The surface this binder covers is a stretch of helix rich in lysine, arginine and leucine, flanked by loops and the edges of strands. It belongs to a ketosteroid isomerase-related protein from Bradyrhizobium, and the binder is a helical miniprotein of 80 residues.

Target: MPSHVDLAKLFLNILGSGNLSSLKDIFSEDIRIEYPGLRAVTGSGKVVLLLKRIFSQFETLRFEALDFIQDGEKLCVTWKNDGRLKTGDAFRNEGATVLHIKNGAIDYVSDYFKYDRKDTQP

Starting binder: NEEEEDEMNFSLPHFEYMKNEMLEDAKKKGLKVDQKKLKKLKKLLKNHDAKDEKNLEQIVFSLIEQKDDLYKQAREQKAQ

Predicted starting complex, target first:
């Protein structure tokens, strides 16, 4: 079975890959996501659809995982990312993602961003 | 019942807000909205059903298609 750290790395890697349908392979059916500025969403189909909508703005995007802080089923991964928006603008942010992992699947995601939207284009 | 609380991200009012925000932003930036794609989006919204994931998927993809056209125009505008 993949470790919690392995799942967190895979999650971030998939977000940067543009192939977000594969998230269903690591999500529980009743996964819940809390994305900044949006109301929470529950259900693997709806969560993947939400993430496809949000990440459709990127031409390229890459995450680098930094720290992992684990306690039981909960894992916080800190990260930085960089990429290019479909508008041509450079993009970067940093943040933390809290995951709950049960039975080899992610059943909760909450994101926290270091920079405001206006500050993500250097 | 938790899904009832979080359905707002896929509710008709939320999709209408997203559409209107996109149109408003396009107007501010002098970008041209593809009227054929907008008509398709409006038709999908008329048949909105928050419990039909296929319908929700079609709406989201239609929004993405429209936004991709606008992103391309914005990129071209900056290159001038």
């Amino acid at each position: 079975m993949p470790s919690h750290v392995d799942l967190a790395k895979l999650f971030l890697n998939i977000l940067g890959s543009g192939n977000l349908s594969s998230l269903k392979d690591i999500f529980s059916e009743d996964i819940r996501i809390e994305y900044p500025g949006l109301r929470a969403v529950t259900g693997s189909g709806k969560v993947v659809l939400l993430l496809k909508r949000i990440f459709s703005q990127f031409e390229t995007l890459r995450f680098e995982a930094l720290d992992f802080i684990q306690d039981g089923e909960k894992l916080c991964v800190t990260w930085k990312n960089d990429g290019r928006l479909k508008t041509g603008d450079a993009f970067r942010n940093e943040g933390a993602t809290v995951l709950h992992i049960k039975n080899g699947a992610i059943d909760y995601v909450s994101d926290y961003f270091k920079y405001d939207r206006k500050d993500t284009q250097p | 019942n938790e899904e009832e609380e979080d359905e707002m991200n896929f509710s008709l009012p939320h999709f209408e807000y997203m559409k209107n925000e996109m149109l408003e932003d396009a107007k501010k930036k002098g970008l041209k909205v593809d009227q054929k794609k907008l008509k398709k989006l409006k038709k999908l919204l008329k048949n909105h059903d928050a419990k039909d994931e296929k319908n929700l998927e079609q709406i989201v993809f239609s929004l993405i298609e429209q936004k991709d056209d606008l992103y391309k125009q914005a990129r071209e505008q900056k290159a001038q």

The binder's first helix and following loop lie along target residues Arg39 to Thr42. Its fourth helix runs past the target's Leu49 and Arg53 toward Lys86, Thr87 and Asp89. Every structure and binding outcome here is computed, and none is measured. Each step edits the template, meaning the best design so far.

## Step 1: E53N

Computed against the template, E53N is strongly negative for binding. The binder's Glu53 only grazes target Gly45 and Lys46, yet with asparagine no reliable complex emerges. Losing a negative charge beside a basic surface may be the cause.

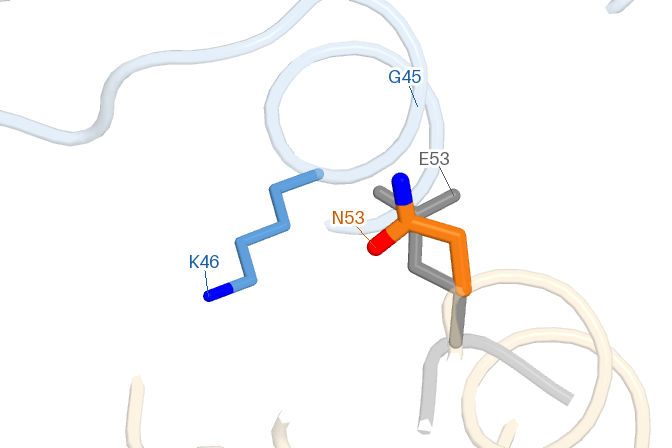
E53N near target Gly45 and Lys46, with the old side chain gray, the new one orange and target residues blue. Only one of the repeated predictions is pictured each time, with dashes for its possible hydrogen bonds; the text counts only contacts that most of the models share.

## Step 2: F10L

Introduced into this binder, F10L is a major predicted setback. The loop residue Phe10 rests against the target's Val41, Lys46, Leu49 and Leu50. Leucine reaches only Lys46, apparently too small to cover this hydrophobic patch, and the binder's Asp6 also loses its hydrogen bond to the target's Thr42 backbone.

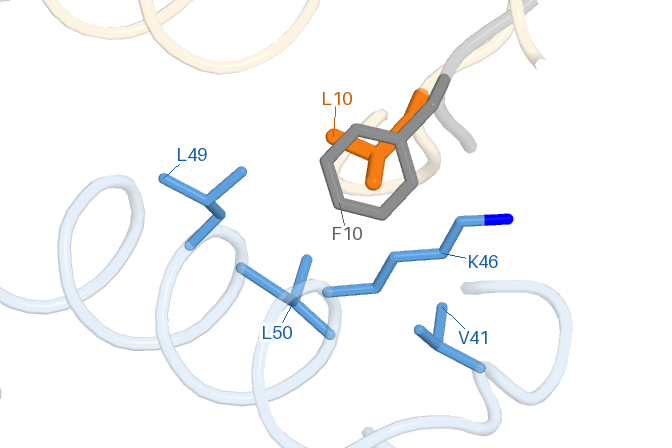
F10L with target Val41, Lys46, Leu49 and Leu50.

## Step 3: Y71W/A74G

Following Y71W/A74G, the modelled complex is far less stable. In the fourth helix, Tyr71 lies against target Gln57, Lys86 and Thr87, while Ala74 makes no lasting contact. The variant has no dependable placement. Tryptophan may crowd the site, or glycine may loosen the helix.

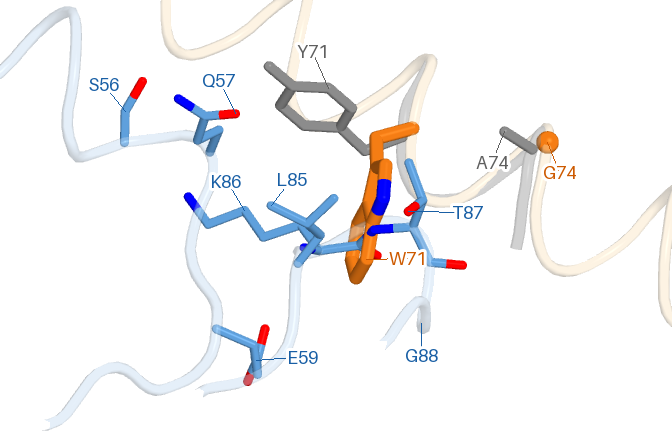
Y71W/A74G overlaid on the template's pose, near target Gln57, Lys86 and Thr87.

## Step 4: M8F/L56E

M8F/L56E likely makes a much looser binder, by prediction. The binder's Met8 leans on target Arg39, and its Leu56 skims target Lys46 and Leu49. The variant cannot be placed with confidence, so neither edit can be singled out.

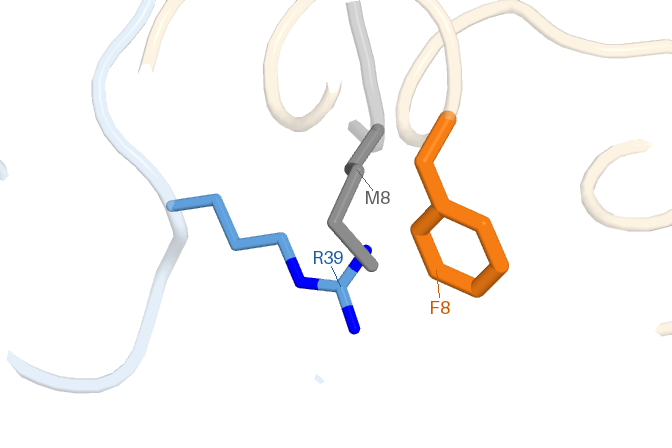
M8F beside target Arg39.

## Step 5: E3P/R75L

Once E3P/R75L is made, the binder is expected to grip far more loosely, and its position becomes uncertain. Its Glu3 has no steady partner, but proline could disturb the first helix. Its Arg75 touches target Thr87 and hydrogen-bonds to the Lys86 backbone. Leucine would remove a like-charge encounter with target Arg84, but its side chain cannot form hydrogen bonds.

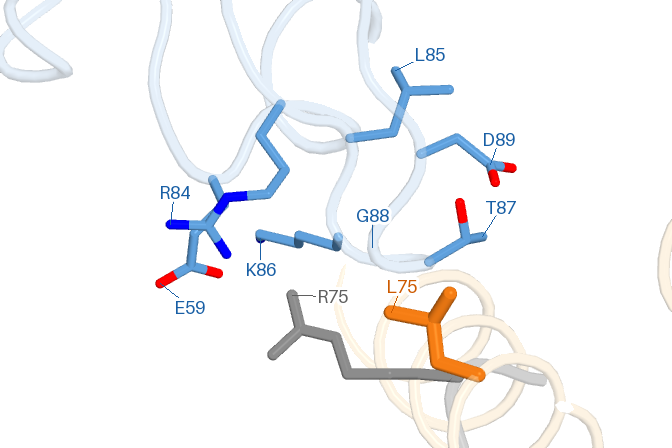
R75L overlaid on the template's pose, near target Arg84, Lys86 and Thr87.

## Step 6: D6R/L56R

The D6R/L56R variant's predicted binding is much weaker than the template's. The edits replace Asp6, which bonds to the target's Thr42 backbone, and the lightly engaged Leu56. No trustworthy complex results, plausibly because both add positive charge near an already basic surface.

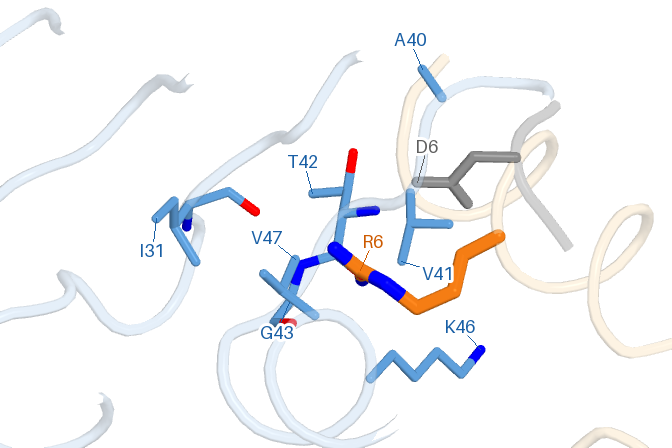
D6R overlaid on the template's pose, near target Val41, Thr42 and Lys46.

## Step 7: A74I/K78R

Computed against the template, A74I/K78R is positive for binding. Isoleucine reaches target Thr87, which alanine did not steadily touch. Arg78 keeps lysine's salt bridge to target Asp89 and adds a hydrogen bond to the Thr87 backbone, while the binder's Arg75 now also rests on target Lys86. Either edit could contribute, and both enter the template.

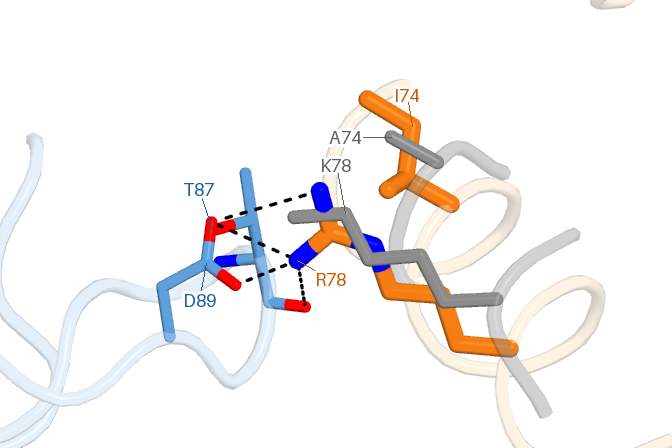
A74I/K78R with target Thr87 and Asp89.

## Step 8: M8Y

M8Y is a predicted improvement and joins the template. Like methionine, tyrosine lies against target Arg39, and its ring suits arginine's flat charged group. Nearby, the binder's Asp6 gains a salt bridge to target Arg32 and a hydrogen bond to Thr42 itself, so part of the benefit may be indirect.

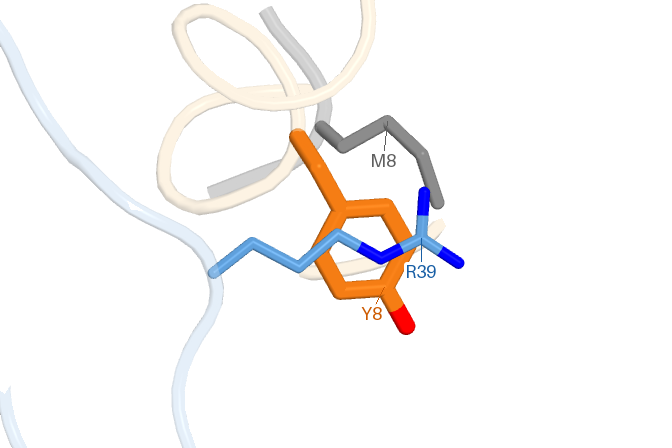
M8Y beside target Arg39.

## Step 9: M18D/E53L

Following M18D/E53L, the computed complex is much less stable, with no settled arrangement. Met18, in the binder's second helix, packs against target Arg53. Aspartate offers an opposite charge but little packing surface. The variant also removes the binder's Glu53, which was costly in step 1, so aspartate need not be responsible.

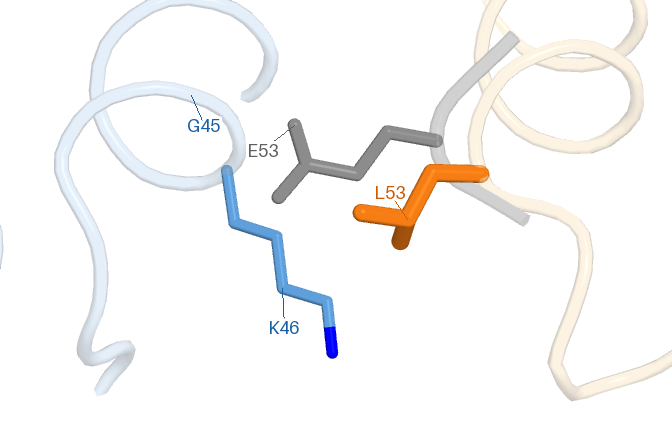
E53L overlaid on the template's pose, near target Gly45 and Lys46.

## Step 10: E5S/R75N

E5S/R75N is predicted to make a far looser binder. Ser5 keeps glutamate's contact with target Arg39 and adds Ala40. Asn75 still bonds to the target's Lys86 backbone, but lacks arginine's long chain and stops packing on Lys86 and Thr87. The binder's Ile74 also leaves Thr87, and its Asp6 lets go of target Arg32 and Thr42, so both ends of the interface suffer.

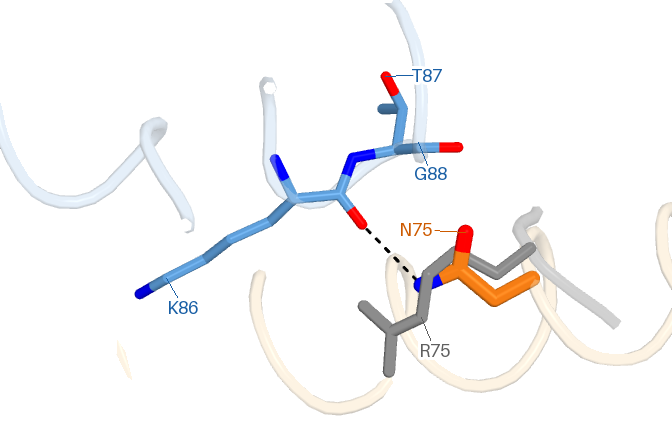
R75N with target Lys86, Thr87 and Gly88.

## Step 11: Y71F/I74L

With Y71F/I74L, the binder is expected to grip more loosely. Without the hydroxyl, Phe71 keeps target Lys86 and Thr87 but loses Gln57, and Leu74 only brushes Thr87. The binder's Asp6 bonds and Arg75 packing against Lys86 also go. New contacts from its Asn9 to target Arg39 and Ala40 apparently fail to compensate.

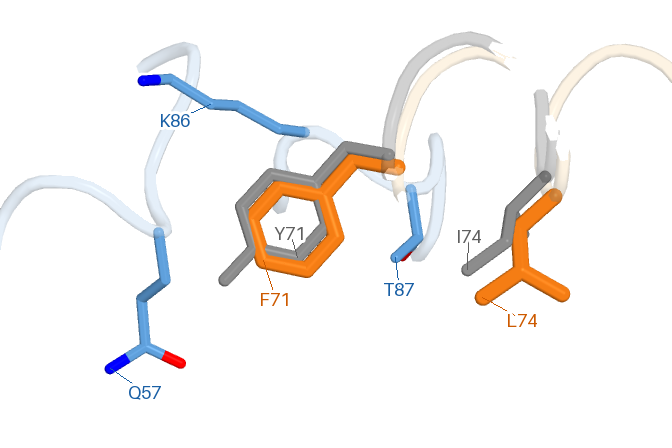
Y71F/I74L with target Gln57, Lys86 and Thr87.

## Step 12: N9G/Y71A

The N9G/Y71A variant's predicted binding is on par with the template's, and it is not carried forward. Gly9 trades asparagine's contacts with target Arg39 and Val41 for a backbone hydrogen bond to target Arg53. Ala71 still touches target Lys86 and Thr87, though not Gln57. The binder's Ala50 and Glu53 engage target Lys46 while its Asp6 releases Thr42, so gains may offset losses.

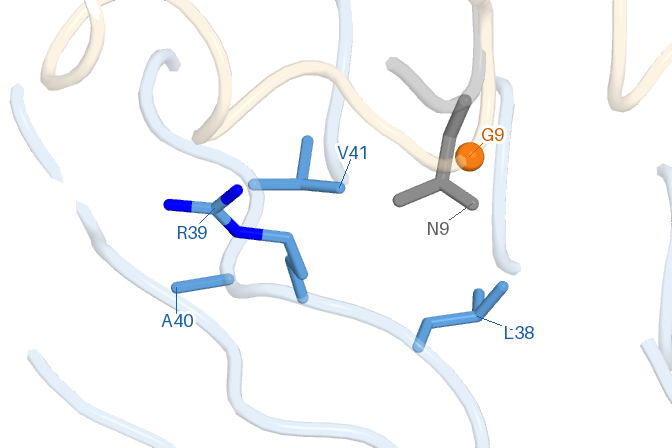
N9G beside target Leu38, Arg39, Ala40 and Val41.

## Step 13: R78Q

Computed against the template, R78Q is strongly negative for binding. Shorter and neutral, glutamine loses the salt bridge to target Asp89 and the hydrogen bond to the Thr87 backbone. At the far end, the binder's Asp6 bonds break, though its Asn9 gains contacts. Arginine's charge and reach both appear useful here.

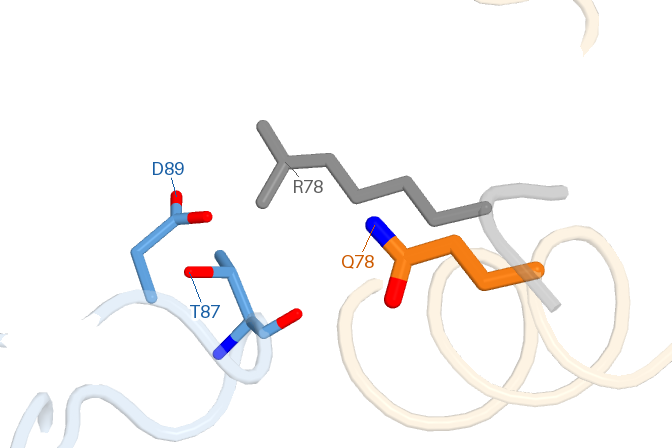
R78Q with target Thr87 and Asp89.

## Step 14: F10M

F10M is a predicted setback. Methionine retains target Lys46, Leu49 and Leu50 but misses Val41, while the binder's Leu56 settles against Lys46. It covers more than leucine did, yet a flexible chain seems an incomplete substitute for the broad ring.

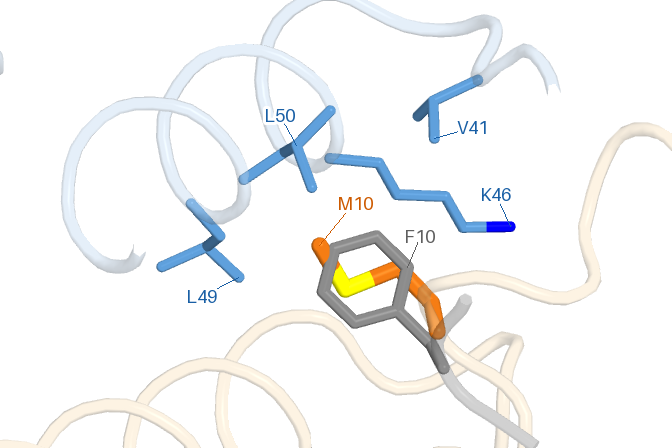
F10M with target Val41, Lys46, Leu49 and Leu50.

## Step 15: E5G

Following E5G, the modelled complex is less stable. Glu5 lies along target Arg39, whereas glycine hardly touches Arg39 or Ala40. Neighboring Asp6 loses its bonds to target Arg32 and Thr42, as it did in the serine variant, suggesting that glutamate helps position the first helix.

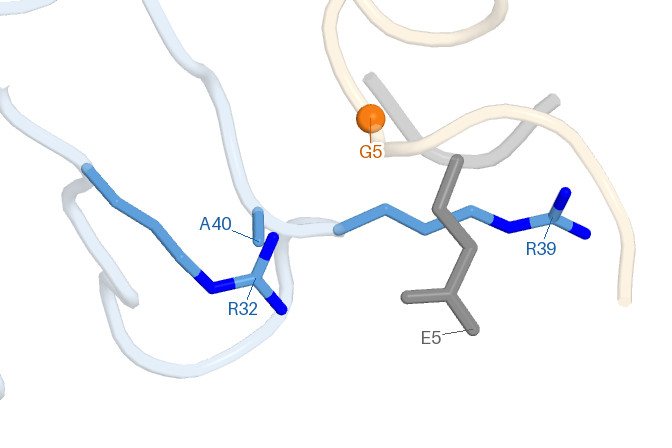
E5G near target Arg32, Arg39 and Ala40.

## Step 16: E2D/E57K

E2D/E57K likely gives a much looser binder, with no convincing pose in the prediction. The binder's Glu2 barely reaches target Arg32, and aspartate preserves its charge. Its Glu57 packs against target Leu49, and lysine reverses that side chain's charge near target Lys52, making this the likelier cause.

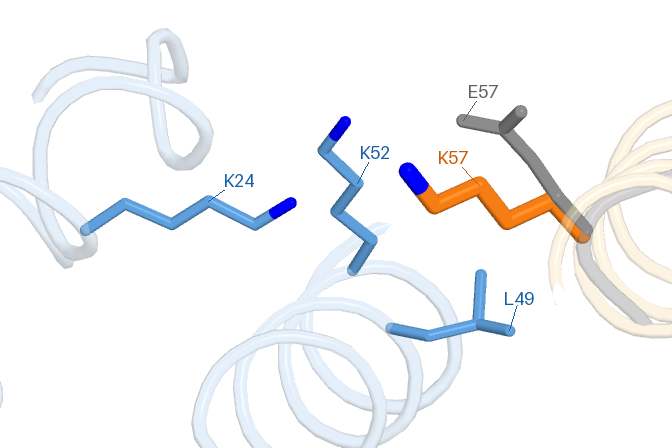
E57K overlaid on the template's pose, near target Lys24, Leu49 and Lys52.

## Step 17: E57L

Once E57L is made, the expected grip is far looser. Leucine might seem a natural partner for target Leu49, but the binder again finds no reliable position. Packing alone does not explain this. Both replacements for Glu57 remove its negative charge, which may be what matters.

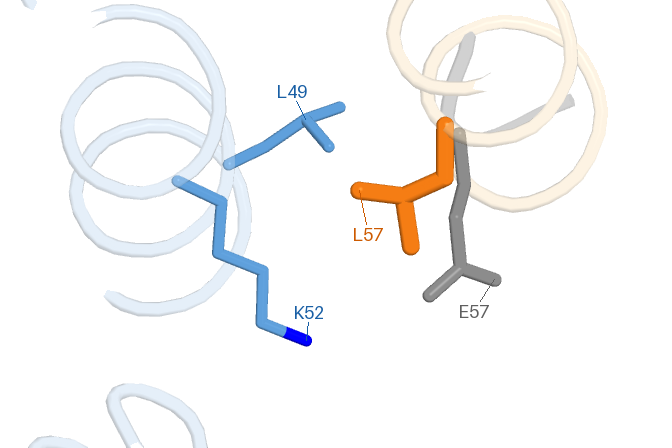
E57L overlaid on the template's pose, near target Leu49 and Lys52.

## Step 18: N9Y

The N9Y variant's computed binding roughly matches the template's, so asparagine stays. Tyrosine keeps target Arg39 and Val41, adds Leu38, Leu50 and Pro122, and bonds to Arg53 through its backbone. The binder's Glu7 also pairs with target Lys46. However, its Phe10 leaves target Val41 and its Val60 leaves Leu49, perhaps cancelling the gains.

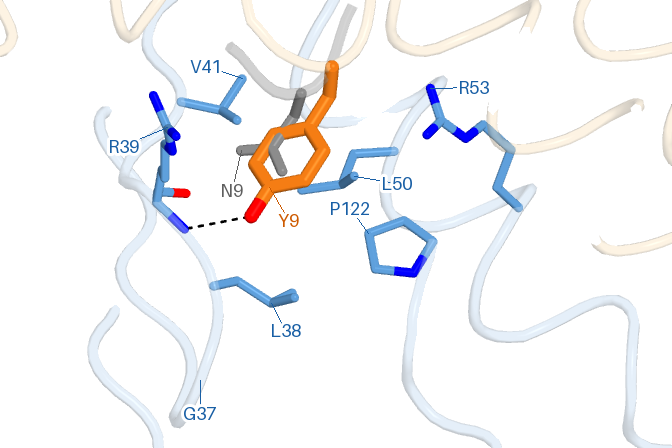
N9Y with target Leu38, Arg39, Val41, Leu50, Arg53 and Pro122.

## Step 19: L56F

Computed against the template, L56F is strongly negative for binding. Phenylalanine presses on target Lys46 and Leu49, which leucine only skims, and the binder shifts. Its His14 gains target Leu38 and Arg39, but its Asp6 and Asn9 lose their polar bonds. The ring may be too bulky for the original fit.

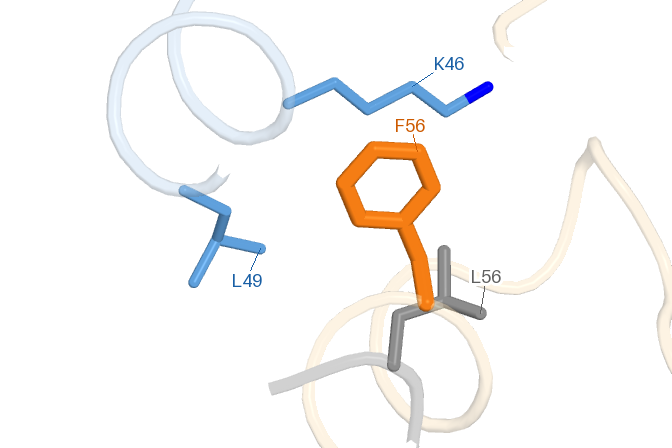
L56F with target Lys46 and Leu49.

## What this surface asks for

The best design combines M8Y, A74I and K78R. It is predicted to bind far better than the start, with a confidently modelled interface.

Final binder: NEEEEDEYNFSLPHFEYMKNEMLEDAKKKGLKVDQKKLKKLKKLLKNHDAKDEKNLEQIVFSLIEQKDDLYKQIREQRAQ

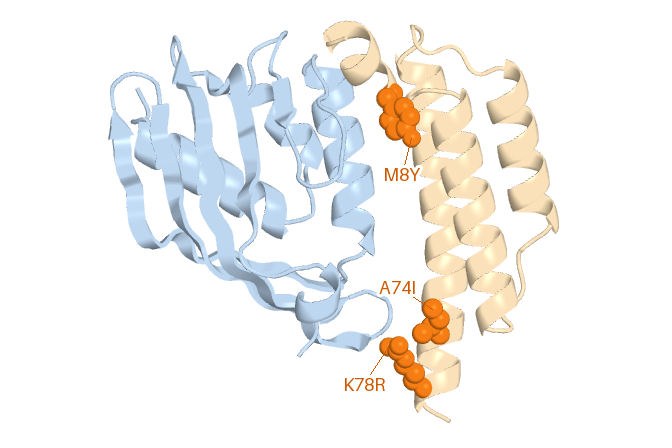
The final complex, with the target pale blue, the binder pale orange and side chains that differ from the start as orange spheres.

At the center, the predictions favor phenylalanine at binder position 10, spanning target Val41, Lys46, Leu49 and Leu50. The binder's Val60, Phe61 and Ile64 also line the target's helix, though they were never varied.

At one end, they favor Tyr8 and Glu5 against target Arg39, with Asp6 reaching target Arg32 and Thr42. At the other, they favor Ile74 and the long Arg75 against the target's Lys86 and Thr87 loop, with Arg78 paired to target Asp89. Support for positions 74 and 75 comes only from paired edits. Position 9 looks tolerant, and position 71 accepts alanine, at least alongside Gly9.

The predictions discourage removing the binder's Glu53 or Glu57, replacing Phe10 with leucine or methionine, neutralizing Arg78, or putting a ring at position 56. Extra contacts appear worthwhile only when the existing ones stay in place.